Researcher: A phenylalanine sits on a strand of this site, beside a short helix and a loop. It belongs to the DNA-directed RNA polymerase subunit Rpo5, and our binder is a nanobody, numbered sequentially rather than by an antibody scheme.

The target sequence is: MKVIASIDILRHELVPRFRILTEEEKKQVLERFNTTEKKLPRILADDPAVKVLKAKHGDLLEINRNSRIAGESVYYRIVV

The starting nanobody is: EVQLVESGGGLVQAGGSLRLSCVASGITIEHRLMAWYRQPPGNERDWVATIYQEKTAYADSVKGRFTVSRDNAKNTLYLQMNSLEPEDTATYYCWDFALKIWGQGTLVTVSS

Predicted complex (target, then binder):
């Protein structure tokens, strides 16, 4: 980390990380939140983010955002 | 303040090429999920291309003709447009998915 102040930190904290969960990870997320696929927030299969990730219908996406102020935030979207 | 500024648009004949630039300030674009969209006159904005880390994806209408890339040293996103067609006429915008911000757009006009 450079000594260059809060500006560089904010820039890094605004870079989200996207990944496709494995089937086992998907099961763990559904169990952890005591929910089903139908209750999860959705993202369309033709969404540009889904296409660049090569995600398919039924995949669960994990979106990880880091913020120095709010800390790490993790969101999930089911591809439909 | 974060800003995205598109440039490089203009009038070009069908079959020609243009390279659009999107210069970012206030953020570092390296690794970010960003996209190019376009808005044809009188129509809605259409997705053109997306880049995330080293991965790219394209709308079917532009595959093989357009290439999205970025230069981290210049903090700039590019759209290389080849074999332009009159149907490519539109205002082109760059977009950052996390911040949900647009640039002001750059007009591309392709004459037949």
């Amino acid at each position: 980390m450079k000594v260059i102040a809060s500006i560089d930190i904010l820039r890094h904290e605004l870079v989200p990380r996207f990944r496709i969960l494995t089937e086992e990870e998907k099961k763990q997320v559904l169990e952890r939140f005591n929910t089903t696929e139908k209750k999860l927030p959705r993202i369309l299969a033709d969404d540009p983010a889904v296409k660049v990730l090569k995600a398919k219908h039924g995949d669960l996406l994990e979106i990880n955002r880091n913020s120095r102020i709010a800390g790490e935030s993790v969101y999930y979207r089911i591809v439909v | 303040e974060v800003q995205l500024v598109e440039s490089g648009g203009g009038l070009v004949q069908a079959g020609g090429s243009l390279r659009l630039s999107c210069v970012a300030s206030g953020i570092t674009i390296e690794h970010r999920l960003m996209a190019w969209y376009r808005q044809p006159p009188g129509n809605e904005r259409d997705w053109v291309a997306t880049i995330y880390q080293e991965k790219t994806a394209y709308a079917d209408s532009v595959k093989g003709r357009f290439t999205v890339s970025r230069d981290n040293a210049k903090n700039t996103l590019y759209l290389q447009m080849n074999s332009l067609e009159p149907e490519d006429t539109a205002t082109y915008y760059c977009w950052d998915f996390a911040l949900k911000i647009w640039g002001q757009g750059t007009l591309v006009t392709v004459s037949s």

Modeller: That phenylalanine is F18. Binder L33 lies against it and target A49, while binder Y52 hydrogen-bonds to its backbone and touches target F18, V52 and L53. All structures and outcomes here are computed, not measured. Each candidate is compared with the reference, the best design so far.

Researcher: Does H31F, in CDR1, reduce the binder's affinity for the target?

Modeller: No, predicted affinity stays about the same. Histidine only grazes target V15, and so does phenylalanine, so the greasier ring seems to find little to bury. The reference stands.

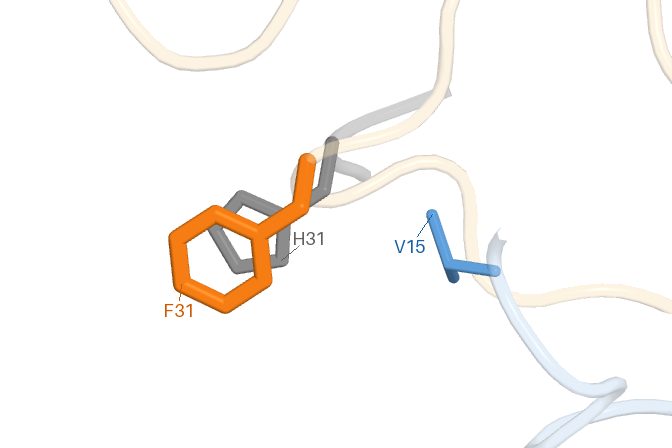
H31F beside target V15, with the old side chain gray, the new one orange and target residues blue. Here and below, any dashes link polar atoms that lie close in one sampled model; the text counts only contacts that most of the models share.

Researcher: Is the binder improved by T28K/A57S?

Modeller: It appears not; predicted binding worsens, and the candidate cannot be placed reliably. T28 in CDR1 has no lasting contact, while A57 in CDR2 rests against target K51 and V52. A hydroxyl may suit that spot less than a plain methyl, but the added lysine could also be responsible.

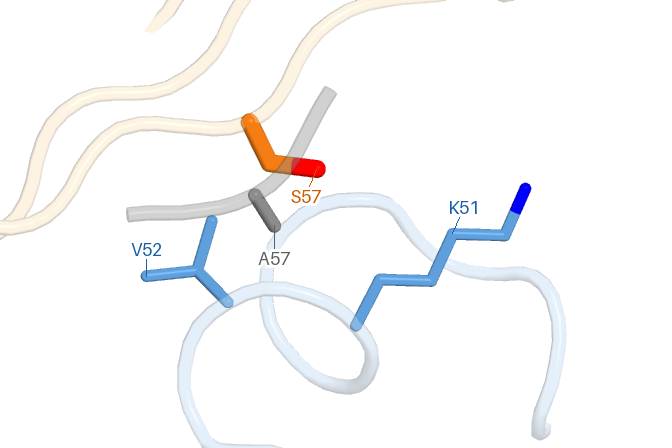
A57S with target K51 and V52.

Researcher: Does Y52M/F97M strengthen the binder's hold?

Modeller: No, modelled binding gets far weaker, with no dependable pose. Y52 in CDR2 gives up both its ring and the hydroxyl available to bond with the target backbone, and F97 in CDR3 gives up the ring against target A49. Flexible methionines probably replace those flat surfaces poorly, though I cannot divide the blame.

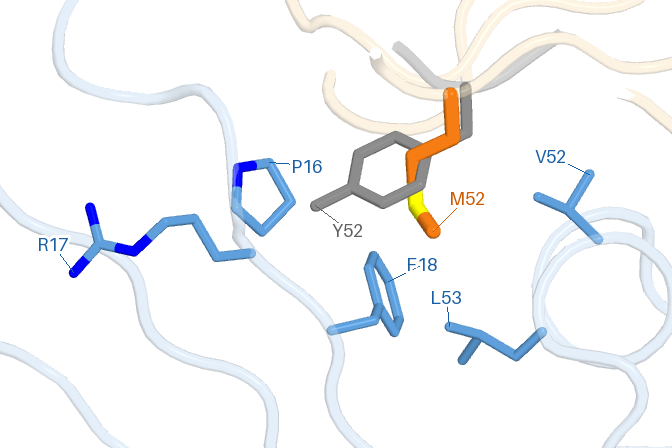
Y52M with target P16, R17, F18, V52 and L53.

Researcher: What is your verdict on R32Y/Y52V: a help, a hindrance or neither?

Modeller: A predicted hindrance, and the placement becomes uncertain. R32 in CDR1 hydrogen-bonds to the backbone of target L14 and leans on V15. Tyrosine lacks its charged, flexible tip, and a valine at 52 is short and has no side-chain hydrogen-bond donor. Either loss could matter.

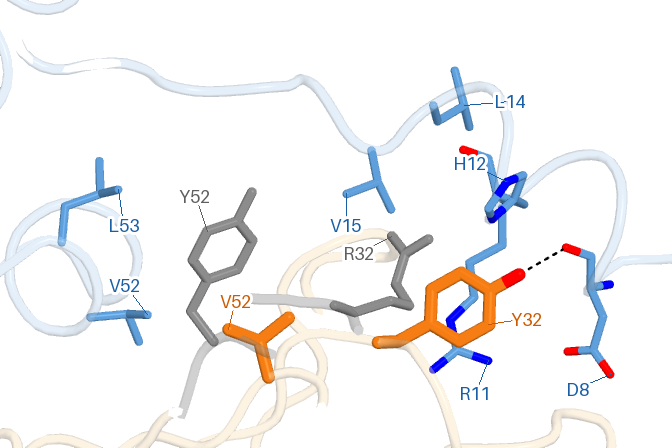
R32Y/Y52V with target D8, R11, H12, L14, V15, V52 and L53.

Researcher: Does Q53E, in CDR2, reduce affinity?

Modeller: No, it raises predicted affinity, and this candidate becomes the reference. Neither glutamine nor glutamate touches the target consistently, although binder W95 now meets target P48. The negative charge may suit the basic residues around the site, but direct contacts don't explain the gain.

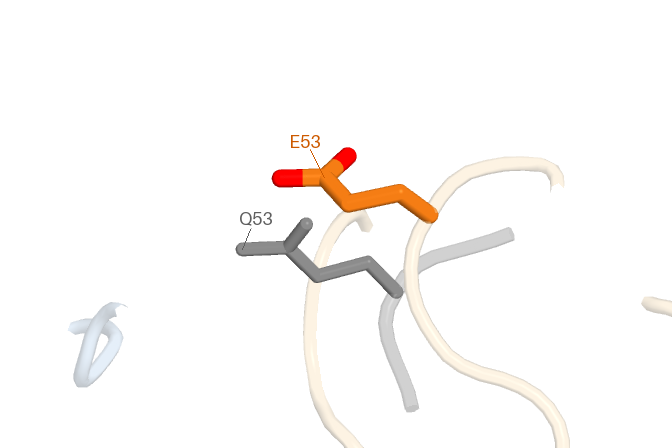
Q53E, with no target residue near enough to be drawn.

Researcher: With E53 in place, is the binder improved by L33K?

Modeller: It appears not; predicted binding worsens sharply, and no trustworthy pose emerges. L33 in CDR1 nestles among target F18, A49 and V52, all nonpolar. Burying a charged amine there would be costly, which probably accounts for the loss.

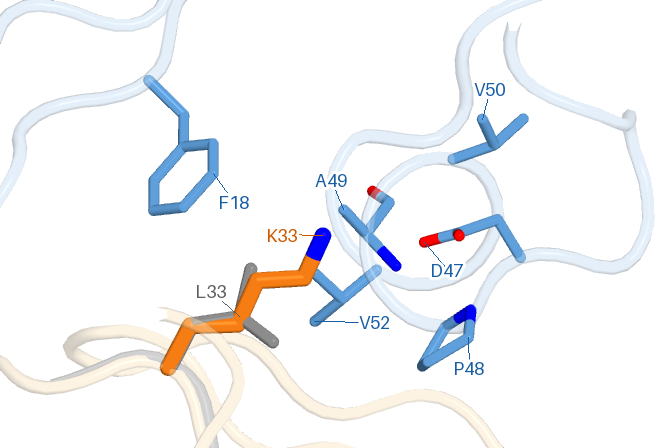
L33K overlaid on the reference pose, with target F18, D47, P48, A49, V50 and V52.

Researcher: Does I51V/A57G, both in CDR2, strengthen the hold?

Modeller: No, computed binding gets weaker. Binder position 51 merely brushes target V52 with either side chain. Glycine at 57 loses alanine's contact with target K51 and hardly reaches V52. Elsewhere, binder K55 picks up target L53 while F97 leaves A49. The missing methyl is a plausible cause, though it isn't tested alone.

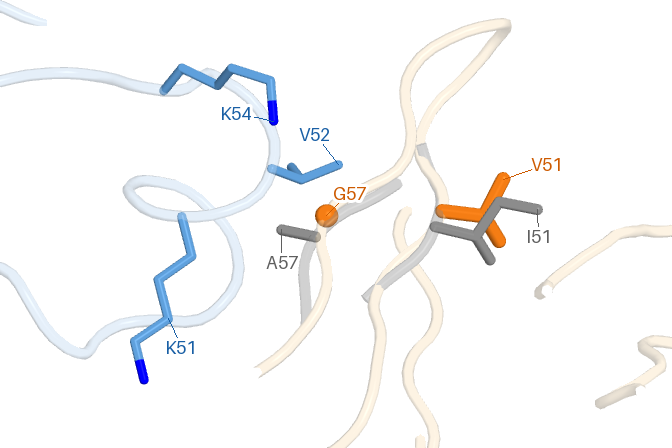
I51V/A57G with target K51, V52 and K54.

Researcher: Is K55R a help, a hindrance or neither?

Modeller: Neither, really, in the predictions. This CDR2 lysine skims target V52, and arginine skims V52 and L53. The charge is kept and the contact stays marginal, so the reference is unchanged.

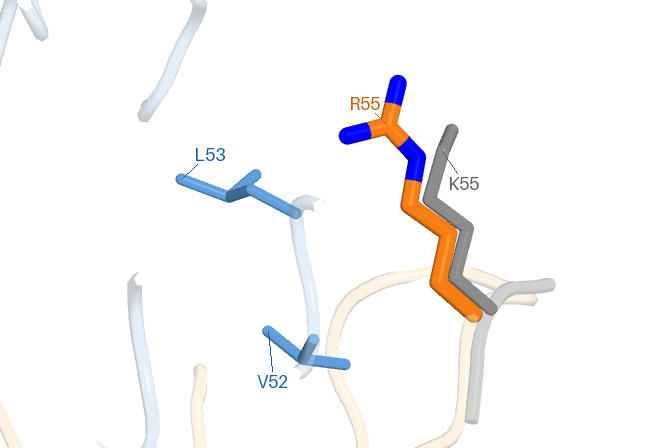
K55R with target V52 and L53.

Researcher: Does T28I/K55L reduce affinity?

Modeller: Yes, predicted affinity falls steeply, and the pose is unresolved. Both replacements put hydrophobic side chains where polar ones make little or no target contact. They might disturb the loops or favor other orientations, but the old contacts don't account for so large a drop.

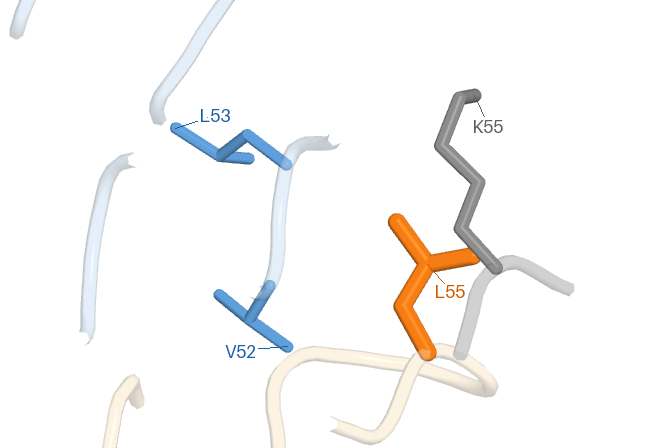
K55L with target V52 and L53.

Researcher: Is the binder improved by L33V/Y52F?

Modeller: It appears not; modelled binding is much worse, without a reliable pose. Valine has less reach toward target F18, A49 and V52. Phenylalanine keeps the ring at binder position 52 but cannot hydrogen-bond to the F18 backbone. These conservative replacements both alter the grip on the same patch, and either may be costly.

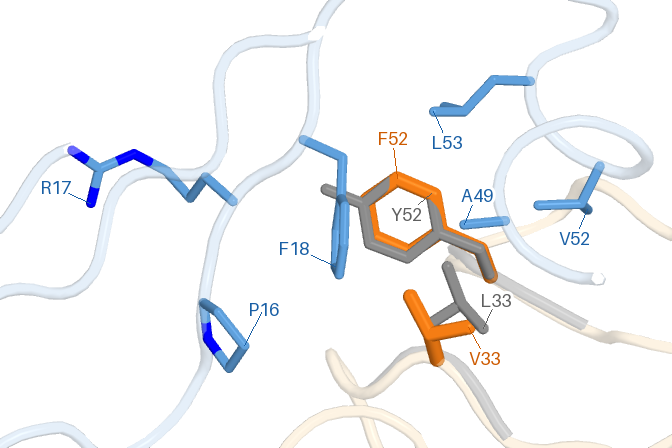
L33V/Y52F overlaid on the reference pose, with target P16, R17, F18, A49, V52 and L53.

Researcher: Does R32Q strengthen the hold?

Modeller: No, predicted binding gets far weaker, and the binder has no settled position. Glutamine can donate hydrogen bonds, but it is shorter and neutral. I infer that arginine's reach or charge matters beside target L14 and V15, since this replacement comes alone.

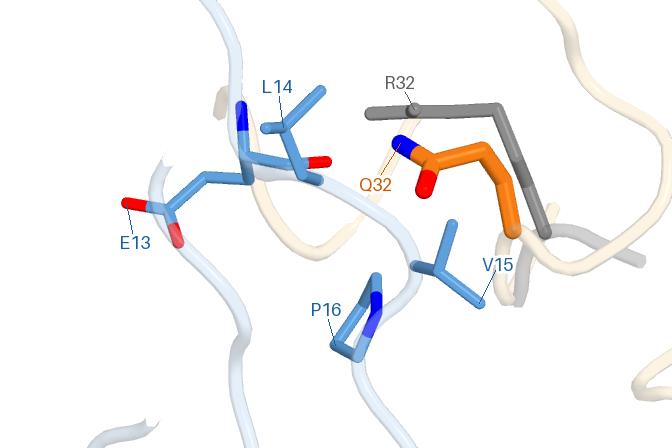
R32Q with target E13, L14, V15 and P16.

Researcher: What is your verdict on F97R/A98D, in CDR3?

Modeller: A help, by prediction, and it becomes the reference. R97 keeps the contacts phenylalanine has by now with target F18 and A49, and adds a salt bridge to D47. D98 stays against target P16, as alanine does, and pairs with R65. Target P48 gains binder L33 and loses W47. Matching the charges beside the nonpolar patch probably helps, though neither replacement can take sole credit.

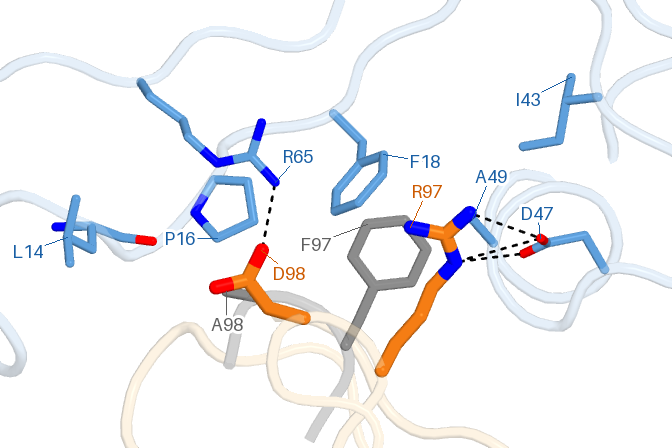
F97R/A98D with target L14, P16, F18, I43, D47, A49 and R65.

Researcher: On top of E53, R97 and D98, does L33F/Y52F reduce affinity?

Modeller: Yes, computed affinity drops heavily, and the placement is doubtful. L33 now fits among target F18, P48, A49 and V52, where a rigid ring may be too bulky. Y52F again removes the hydroxyl, however, so crowding is only one possible cause.

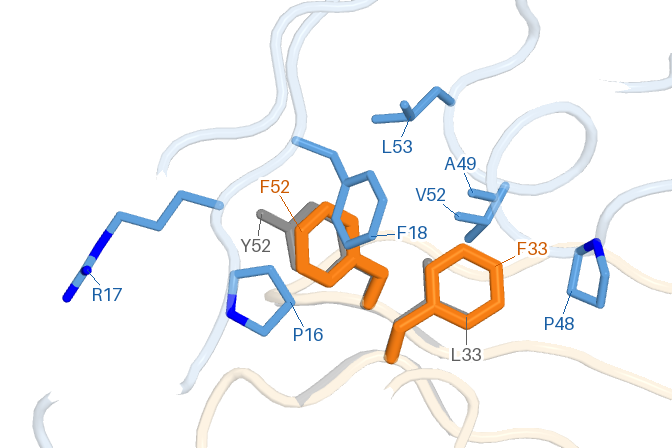
L33F/Y52F overlaid on the reference pose, with target P16, R17, F18, P48, A49, V52 and L53.

Researcher: Is the binder improved by R32I/Y52S?

Modeller: It appears not; predicted binding is far poorer, with no convincing pose. In this reference R32 simply rests on target V15, and isoleucine removes its length and charge. Serine keeps a hydroxyl at 52, but is probably too short to reach the F18 backbone or cover target V52 and L53. Their separate effects are unknown.

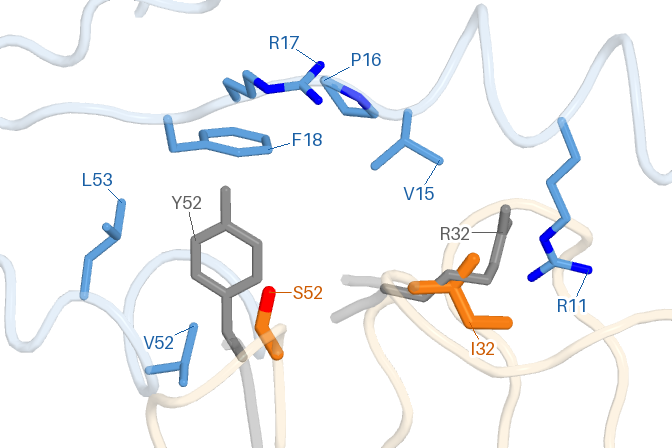
R32I/Y52S with target R11, V15, P16, R17, F18, V52 and L53.

Researcher: Does L33H strengthen the hold?

Modeller: No, modelled binding gets much weaker, and the pose cannot be trusted. A flat, polar ring replaces leucine among target F18, P48, A49 and V52. Together with the lysine result, this suggests that the patch tolerates polar side chains poorly.

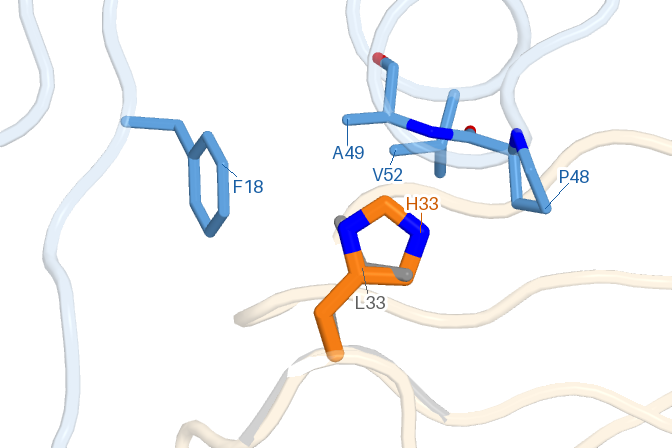
L33H overlaid on the reference pose, with target F18, P48, A49 and V52.

Researcher: Is I27F/R97W a help, a hindrance or neither?

Modeller: A predicted help, giving a new reference. In CDR1, I27 only grazes target R11, whereas F27 lies against H12. W97 keeps the contacts with target F18 and A49 and trades the D47 salt bridge for a hydrogen bond, so a positive charge seems unnecessary there. Binder G26 adds a backbone hydrogen bond to H12, R32 regains its bond to the L14 backbone, and W47 returns to P48. The gain belongs to the pair.

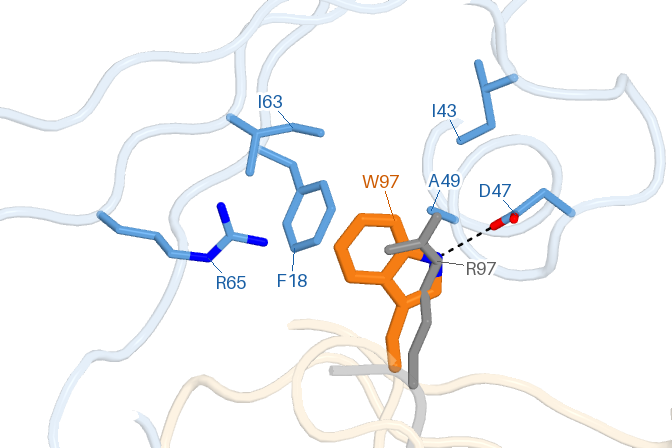
R97W with target F18, I43, D47, A49, I63 and R65.

Researcher: Does L33I/L99S reduce affinity from there?

Modeller: Yes, predicted affinity falls. I33 keeps target F18, A49 and V52 but misses P48. L99 in CDR3, by now against target R11 and H12, becomes a serine with no lasting contact. Binder V2 and F27 also leave H12, and D98 loses its backbone hydrogen bond to R11. New contacts from binder H31, R32 and T56 to target V15, P16 and K54, respectively, apparently don't compensate. L99 may support that whole edge, but the isoleucine could contribute to the loss.

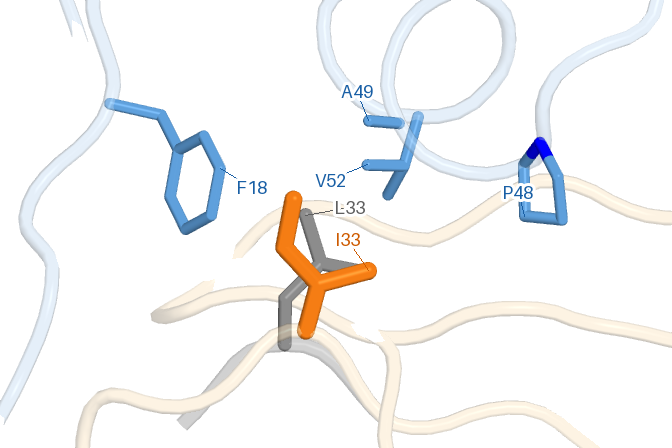
L33I with target F18, P48, A49 and V52.

Researcher: Which design comes out best overall?

Modeller: The one carrying I27F/Q53E/F97W/A98D relative to the start. It is predicted to bind far better, with a confidently modelled interface.

Its sequence is: EVQLVESGGGLVQAGGSLRLSCVASGFTIEHRLMAWYRQPPGNERDWVATIYEEKTAYADSVKGRFTVSRDNAKNTLYLQMNSLEPEDTATYYCWDWDLKIWGQGTLVTVSS

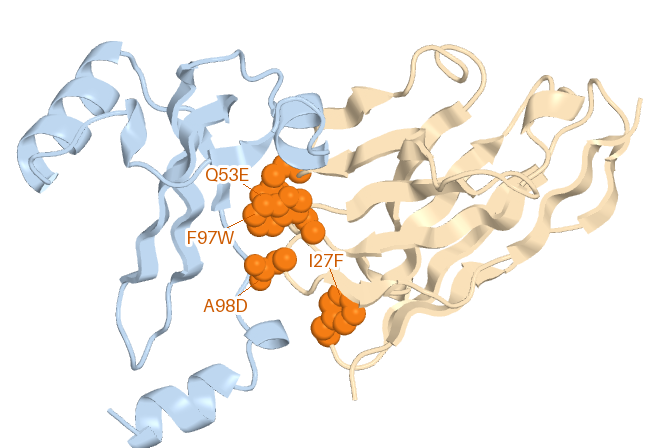
The final complex, with the target pale blue, the binder pale orange and side chains that differ from the start as orange spheres.

Researcher: So what does this target want from a binder?

Modeller: The predictions favor close nonpolar contact around target F18, P48, A49 and V52. That means leucine at binder position 33 and a tyrosine at 52 that also bonds to the F18 backbone. Binder Y37, W47, T50 and W95 surround target P48, and a small alanine at 57 meets K51 and V52.

Around that center, they favor arginine at 32 for the L14 backbone, a side chain at 97 that covers F18 and A49 while bonding to D47, as tryptophan does, and aspartate at 98 for target R11 and R65. F27 and L99 cover the edge at H12, and glutamate at 53 helps without direct contact.

They argue against polar or charged residues at 33 and against giving up R32. Every candidate that replaces Y52 or A57, shrinks L99 or swaps L33 for another hydrophobic residue also scores worse, but always alongside another replacement, so those warnings are less certain.